An arginine near the start of the target's chain offers a binder two things at once: a positive charge to pair with acids, and hydrogen bond donors for a loop's backbone. It belongs to a helical site on a Spo0E-like sporulation regulatory protein from Tumebacillus, and our binder is a nanobody.

The target: MDRKKEILQRIVTVHGDRTEQLLDQRIEENRVVLENLRAVGASQNVLTDVEKQYADALHLKEAYYALKDQL

The starting nanobody: QVQLVESGGGLVQPGGSLRLSCAASGFVLFIEAMGWYRQAPGKQRELVARFAATGGTNYADSVKGRFTISGDNAKNTVYLQMNSLKPEDTAVYYCNALAEDSLDDDGDYDYWGQGTQVTVSS

Structure prediction before any mutation:
């Protein structure tokens, strides 16, 4: 939680009221890339990296809502 | 994967100008800073200019007053306007981004472009 809050504070400082839009954009971009890589049968090394990035994007948005009043 | 896409290098006469551009794409959580380094043959890579996400800038002494870095945080893009170019500015110019790409790591990672040649020759 402390690291997510630190990252979110930096994002809010730079992006202000566009923060939620950025987080949503990151989630959607990662979802599409992951779907495409699975469809073409990408190697597991590639899939593992993209799956982690997608999970991080989701966890960061979850933390955004949990910490929103403190940011 | 994070990619840095560079453009704007080339050949120019002394006193001329070039504008470099670099856009970051791919999977990052946050870009702390972007900038430009350069490396001439037989020399170490050196910082030229750096643009922080918060708007701060930093320049090498050798380029102050001649080069201007600017950025567009919404597009993850940085620009380097190079004026009054000199033969000693001849180098490969590398875009750099300092970015957070994982919730598990303790720090930011540096990403590098492949470089663009700038040649200043009379």
């Amino acid at each position: 939680m402390d690291r997510k809050k630190e990252i979110l504070q930096r994002i809010v400082t730079v992006h202000g009221d566009r923060t939620e839009q950025l987080l949503d954009q990151r989630i959607e971009e990662n979802r599409v890339v992951l779907e495409n890589l699975r469809a073409v049968g990408a190697s597991q090394n590639v899939l593992t990296d993209v799956e982690k990035q997608y999970a991080d994007a989701l966890h960061l948005k979850e933390a955004y809502y949990a910490l929103k009043d403190q940011l | 994967q994070v990619q840095l896409v560079e453009s704007g290098g080339g050949l120019v006469q002394p006193g001329g100008s070039l504008r470099l551009s670099c856009a970051a794409s791919g999977f990052v959580l946050f870009i702390e800073a972007m900038g430009w380094y350069r490396q001439a043959p037989g020399k170490q890579r050196e910082l030229v200019a750096r643009f922080a996400a918060t708007g701060g800038t930093n320049y090498a002494d050798s380029v102050k007053g001649r080069f201007t870095i600017s950025g567009d945080n919404a597009k993850n893009t940085v620009y380097l306007q190079m004026n009054s170019l000199k033969p000693e500015d001849t180098a490969v110019y590398y875009c750099n981004a300092l970015a957070e790409d994982s919730l598990d790591d303790d720090g930011d990672y540096d990403y590098w472009g492949q470089g663009t040649q700038v040649t200043v020759s009379s």

Every structure and binding effect here is a computed best guess, and none has been measured. Numbering runs sequentially along each chain, not by an antibody scheme. Each trial makes swaps in the template, the best nanobody so far, within its binding loops CDR1, CDR2 and CDR3.

## Trial 1: Isoleucines in CDR3

Q: With E to I at position 100 and L to I at 103, does the binder become less sticky?

A: No, it is predicted to be stickier, and becomes the template. Position 100 trades salt bridges with target R3 and R10 for packing against R10, still touching I7. Binder I103 loses a backbone hydrogen bond to target R3 but adds I7 and H59. Nonpolar contact may outweigh the lost charge pairs.

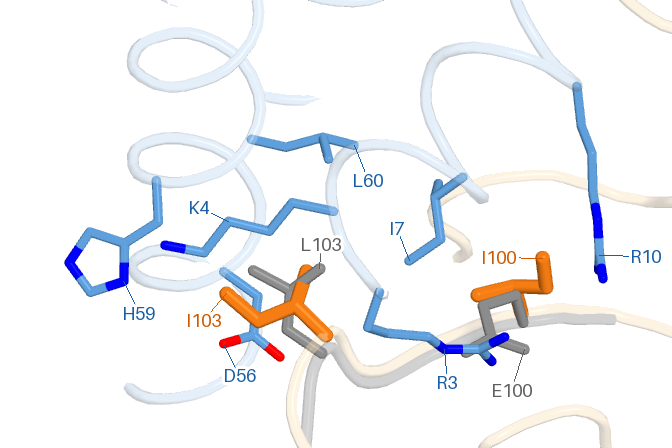
The isoleucine swaps at 100 and 103 near target R3, I7, R10 and D56, with old side chains gray, new ones orange and target residues blue. Only one of the repeated predictions is pictured each time, with dashes for its possible hydrogen bonds; the text counts only contacts that most of the models share.

## Trial 2: A ring and an acid

Q: Will F to A at position 30 and D to T at 108 make binding worse?

A: Yes, far worse in the prediction, with no reliable pose. In the template, which stays, F30 covers target R10, I11 and V14, while D108 pairs with target R3 and R10. Either loss could matter.

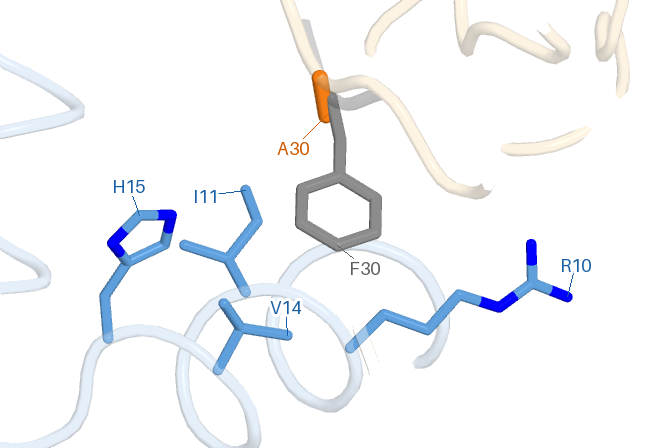
F to A at 30, laid onto the template's pose, near target R10, I11 and V14.

## Trial 3: One larger, one smaller

Q: Should L to F at position 29 and T to S at 54 leave binding intact, or change it?

A: The predicted change is for the worse, so neither is kept. Binder F29 presses on target D56, A57 and L60, which leucine only grazed, while position 54 loses its faint contacts. Framework N73 also lets go of target V14 and H15, so the ring may nudge the binder out of place.

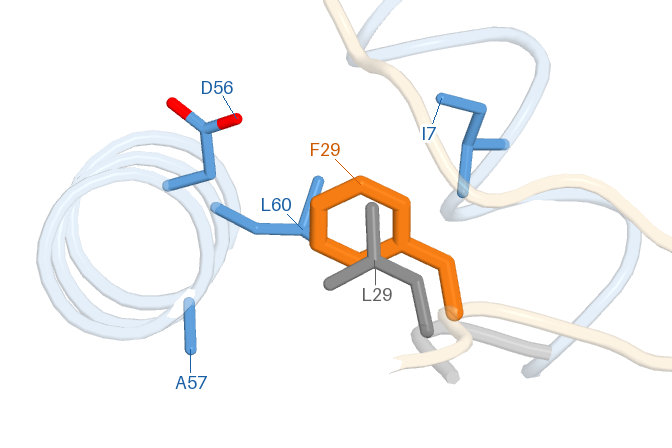
L to F at 29, beside target D56, A57 and L60.

## Trial 4: Serines in CDR2

Q: In what direction, if any, would A to S at positions 52 and 53 move binding?

A: Downward, by prediction, so the template stands. Position 52 has no steady target contact either way, and 53 still meets target V14. A hydroxyl may suit that greasy neighbor poorly, though the local contacts explain little.

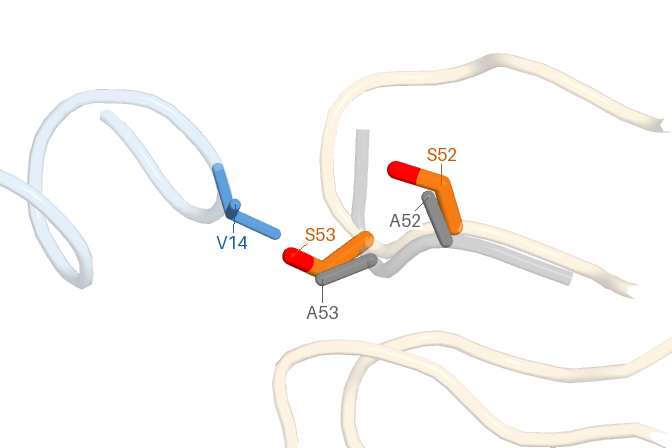
A to S at 52 and 53, with target V14.

## Trial 5: Charged side chains

Q: After F to R at position 27, E to D at 32, I to R at 103 and D to E at 106, how well does the nanobody bind?

A: Far less well, the prediction suggests, and no convincing complex forms. We keep the template, where F27 rests on target N30, Q53 and A57, and I103 on target K4, I7, D56 and H59. Arginines may disrupt that packing, and shortening binder E32 may strain its salt bridge to target R10.

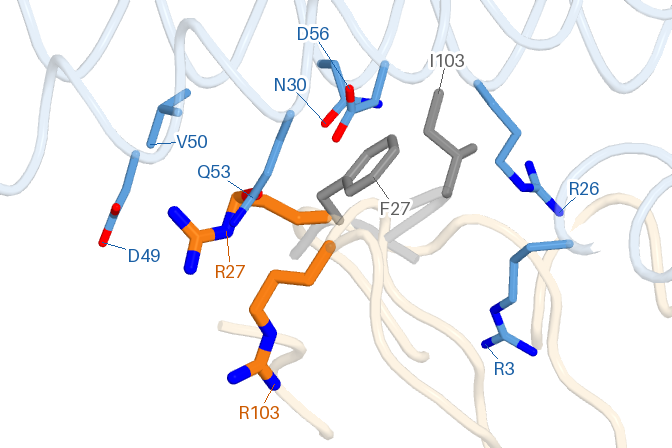
The arginine swaps at 27 and 103, with target R3, N30, Q53 and D56.

## Trial 6: Rearranging the rings

Q: Do F to T at position 27, V to F at 28, F to Y at 30 and I to L at 103 make the binder less sticky?

A: No, it is modelled as stickier, and all four enter the template. Binder T27 hydrogen bonds to target Q53. Where valine barely reached, F28 lies against target R26 and bonds through its backbone to R26 and N30. Binder Y30 trades target R10 and V14 for L22 and H15, hydrogen bonding to the histidine. Binder L103 gives up target I7 and H59, so the gain plausibly comes from CDR1, though no swap is isolated.

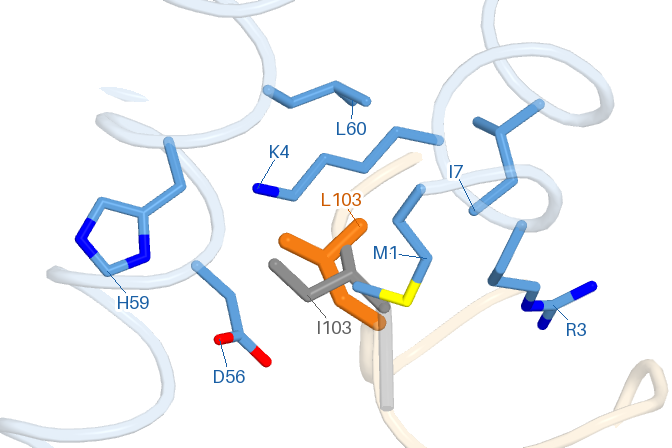
I to L at 103, among target K4, I7, D56 and H59.

## Trial 7: Across the loops

Q: Will Y to I at position 30, T to W at 54, S to R at 102 and G to D at 107 worsen binding?

A: Yes, predicted binding is far worse, the pose is uncertain, and none is kept. The template's hydrogen bonds from Y30 to target H15 and from S102 to target D56 are possible casualties.

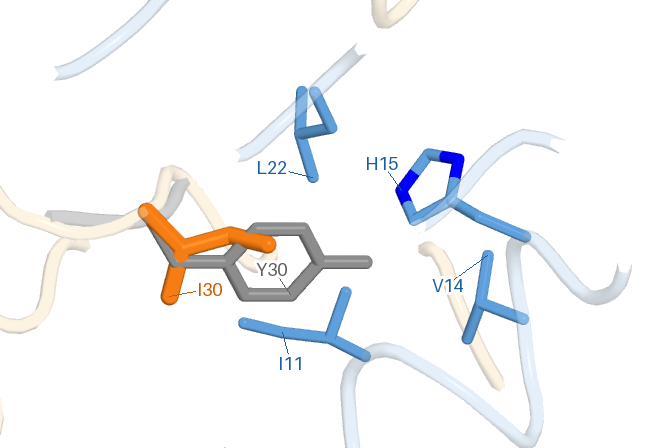
Y to I at 30, near target I11, H15 and L22.

## Trial 8: Glycines and the CDR3 tip

Q: Should we expect G to L at position 26, S to Y at 102, L to N at 103 and G to E at 107 to leave binding intact?

A: Expect a large change for the worse, with no dependable pose and no new template. Replacing glycines may restrict the loops, including where binder G26 bonds to target R26. Asparagine may also substitute poorly for leucine against target K4 and D56.

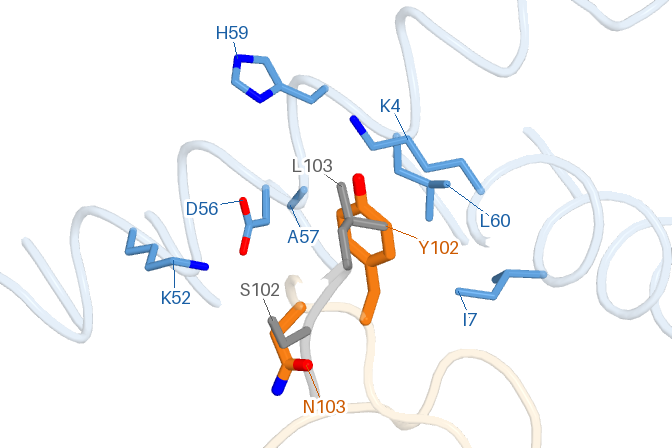
S to Y at 102 and L to N at 103, near target K4, K52 and D56.

## Trial 9: Arginine and proline

Q: Which way, if any, would Y to R at position 30 and L to P at 103 move binding?

A: Sharply downward in the prediction, which cannot place the binder reliably, so both are dropped. Proline restricts the backbone and lacks an amide hydrogen, which could matter where L103 bonds to target D56. Arginine may also fit poorly against nonpolar target I11 and L22.

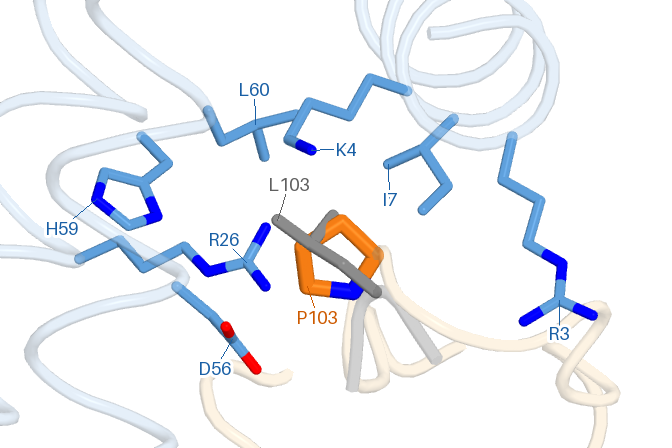
L to P at 103, with target K4, D56 and H59.

## Trial 10: Growing and trimming

Q: How well does the nanobody bind after G to E at position 26, I to A at 100, D to S at 105 and G to Q at 107?

A: Much less well, by prediction, so the template holds. No trustworthy pose shows why. Alanine may fall short of target I7, and the backbone bonds from positions 26 and 105 to target R26 and R3, respectively, may suffer.

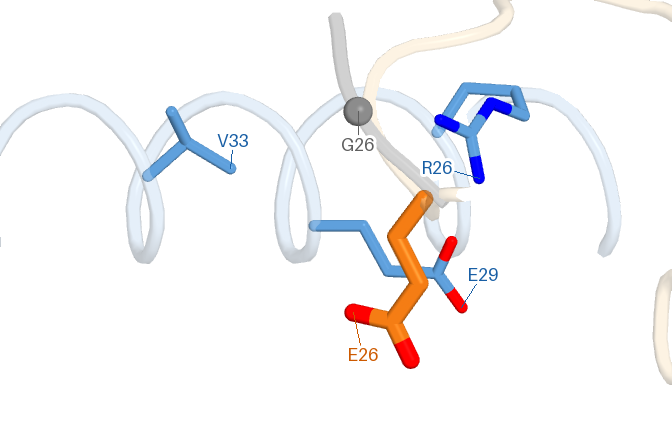
G to E at 26, laid onto the template's pose, near target R26, E29 and V33.

## Trial 11: A pair of asparagines

Q: With Y to N at position 30 and D to N at 104, is the binder less sticky?

A: Yes, it is computed to be less sticky, and is set aside. Binder N30 only brushes the target, losing tyrosine's hold on I11, H15 and L22. Neutral N104 cannot keep the salt bridge to target K52, and the whole pose shifts.

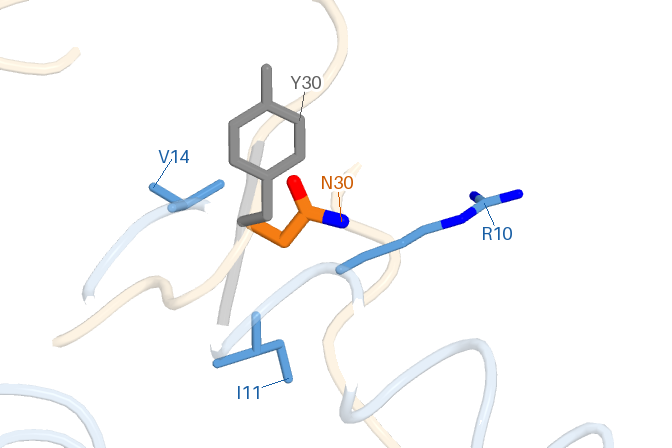
Y to N at 30 near target R10, I11 and V14, with the old binder laid onto the new pose.

## Trial 12: Adding a methyl, removing a ring

Q: Are S to T at position 102 and Y to G at 109 going to make binding worse?

A: No, it is predicted to be better, and both join the template. Position 102 exchanges a hydrogen bond to target D56 for a backbone bond to R3 and packing against K52. The backbones of binder L103 and D104 also engage target R3, although D108 loses its salt bridge to target R10. Position 109 has no steady target contact, but either swap could help the loop resettle.

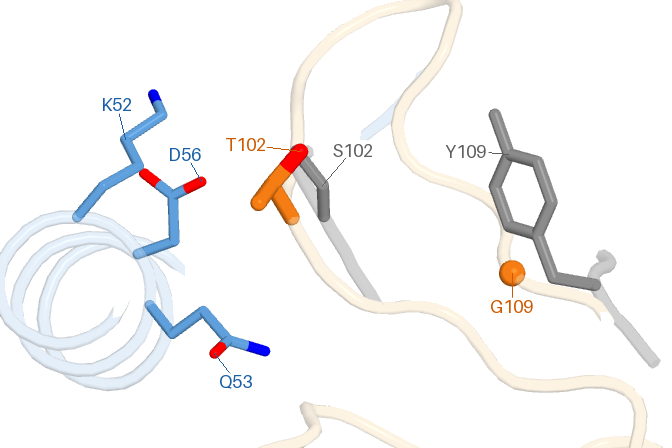
S to T at 102 and Y to G at 109, with target K52, Q53 and D56.

## Trial 13: The middle of CDR1

Q: Would F to L at position 28, L to H at 29, Y to E at 30 and T to Y at 54 preserve binding, or change it?

A: Predicted binding changes greatly for the worse, with no credible pose, and the template stays. Its F28 packs against target R26, L29 against target D56 and A57, and Y30 against target I11, H15 and L22. Smaller or more polar replacements probably undermine that surface.

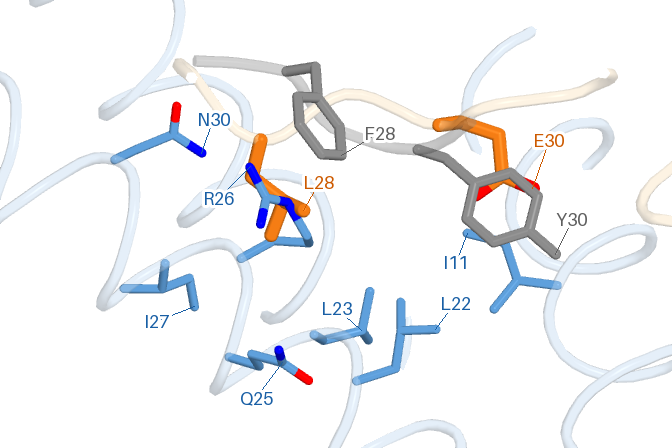
Y to E at 30 and F to L at 28, laid onto the template's pose, near target I11, L22 and R26.

## Trial 14: Close chemical relatives

Q: In what direction, if any, do F to Y at position 28, Y to F at 30, L to I at 103 and D to N at 104 move binding?

A: Steeply downward, as modelled, so none carries forward. Binder Y28 and I103 keep much of the old contact. However, F30 lacks the hydroxyl for target H15, and N104 lacks the charge for target K52, making these the likelier causes.

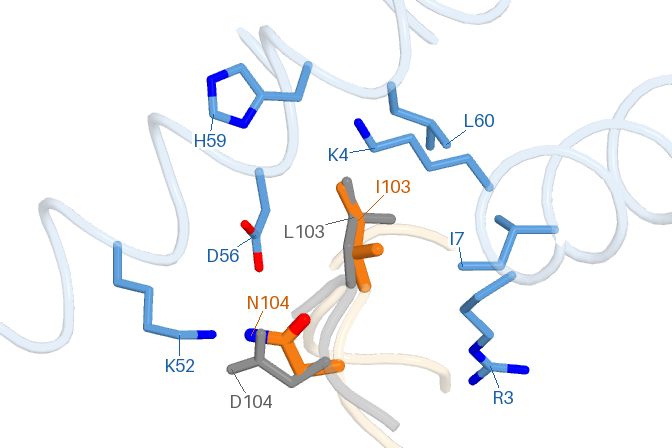
L to I at 103 and D to N at 104, near target R3, K52 and D56.

## Trial 15: Revisiting starting residues

Q: After F to V at position 28 and Y to F at 30, how well does the nanobody bind?

A: It is expected to bind far less well, so the template remains. Binder V28 loses the packing on target R26 and the backbone bonds to R26 and N30. Binder F30 leaves target H15 and L22 for R10 and V14. At least one of F28 and Y30 therefore seems important.

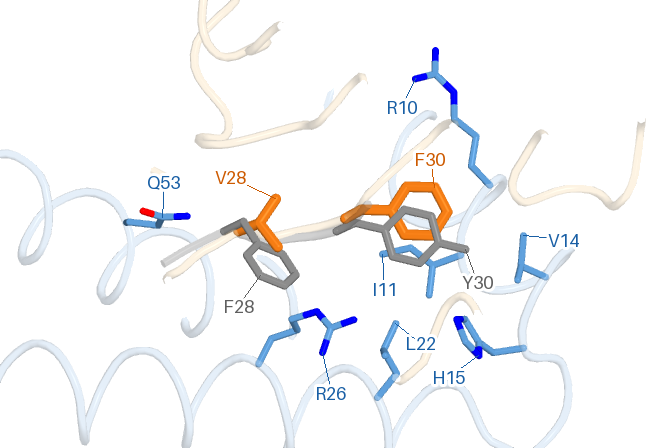
Y to F at 30 and F to V at 28, with target I11, H15, L22 and R26.

## Trial 16: Lysine and isoleucine

Q: Do I to K at position 100 and L to I at 103 make the binder less sticky?

A: Yes, much less in the prediction, and both are discarded. Position 100 loses target I7, while I103 gains target I7 and L60 but loses R3 and H59. Since I103 featured in an earlier improvement, suspicion falls on the lysine, whose charge may be repelled by target R3 and R10.

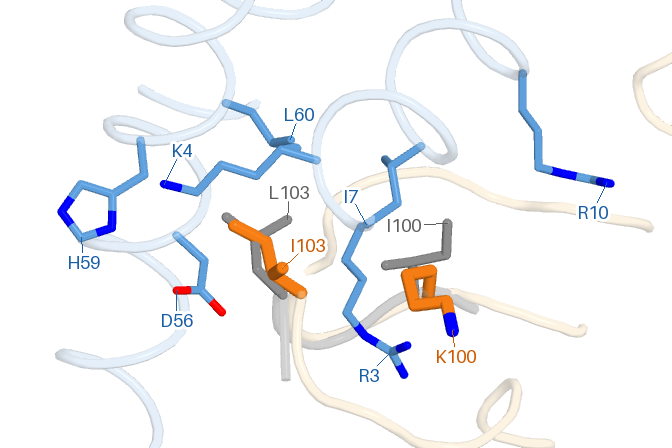
I to K at 100 and L to I at 103, near target R3, I7 and R10.

## Trial 17: Backbone flexibility

Q: Will G to P at position 26 and A to G at 53 make binding worse?

A: Yes, far worse by prediction, so neither is adopted. Binder P26 touches target V50 but loses glycine's backbone bond to target R26, and neighboring T27 loses a hydrogen bond to target Q53. Position 53 only skims target V14 either way, so a reshaped CDR1 seems the likelier cause.

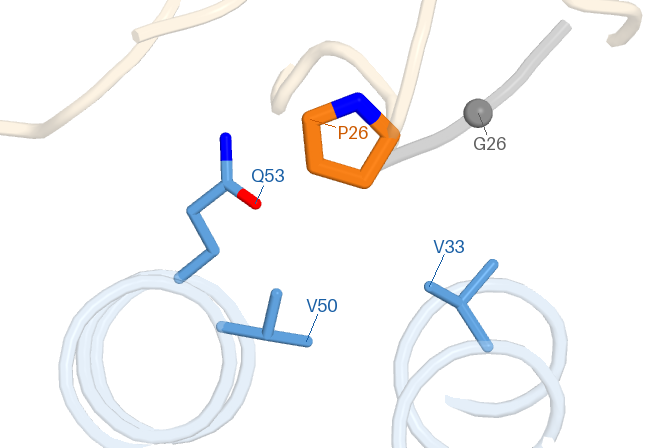
G to P at 26, with target V33, V50 and Q53.

## What this target wants

The best design comes from trial 12 and is predicted to bind far better than the start. It carries T27, F28, Y30, I100, T102 and G109, with leucine restored at 103.

Its sequence: QVQLVESGGGLVQPGGSLRLSCAASGTFLYIEAMGWYRQAPGKQRELVARFAATGGTNYADSVKGRFTISGDNAKNTVYLQMNSLKPEDTAVYYCNALAIDTLDDDGDGDYWGQGTQVTVSS

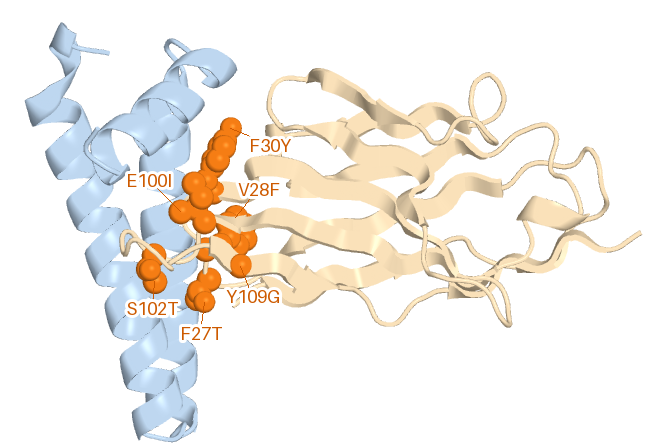
The final complex, with the target pale blue, the binder pale orange and side chains that differ from the start as orange spheres.

The predictions favor an interface carried by CDR1 and CDR3, although swaps always come in groups, so individual roles are inferred. In CDR1, they favor glycine at 26 and a ring at 28 for target R26, a small hydrogen bonding side chain at 27 for target Q53, and leucine at 29. Tyrosine at 30 supplies both a ring for target I11 and L22 and a hydroxyl for H15.

In CDR3, they favor branched nonpolar side chains at 100 and 103, threonine at 102, and a backbone positioned to bond with target R3. Acids at binder positions 32, 104 and 108 pair with target R10, K52 and R3, respectively.

The predictions disfavor designs with positive charge at 100 or 103, proline at 26 or 103, a nonaromatic residue at 30, or asparagine in place of the acid at 104.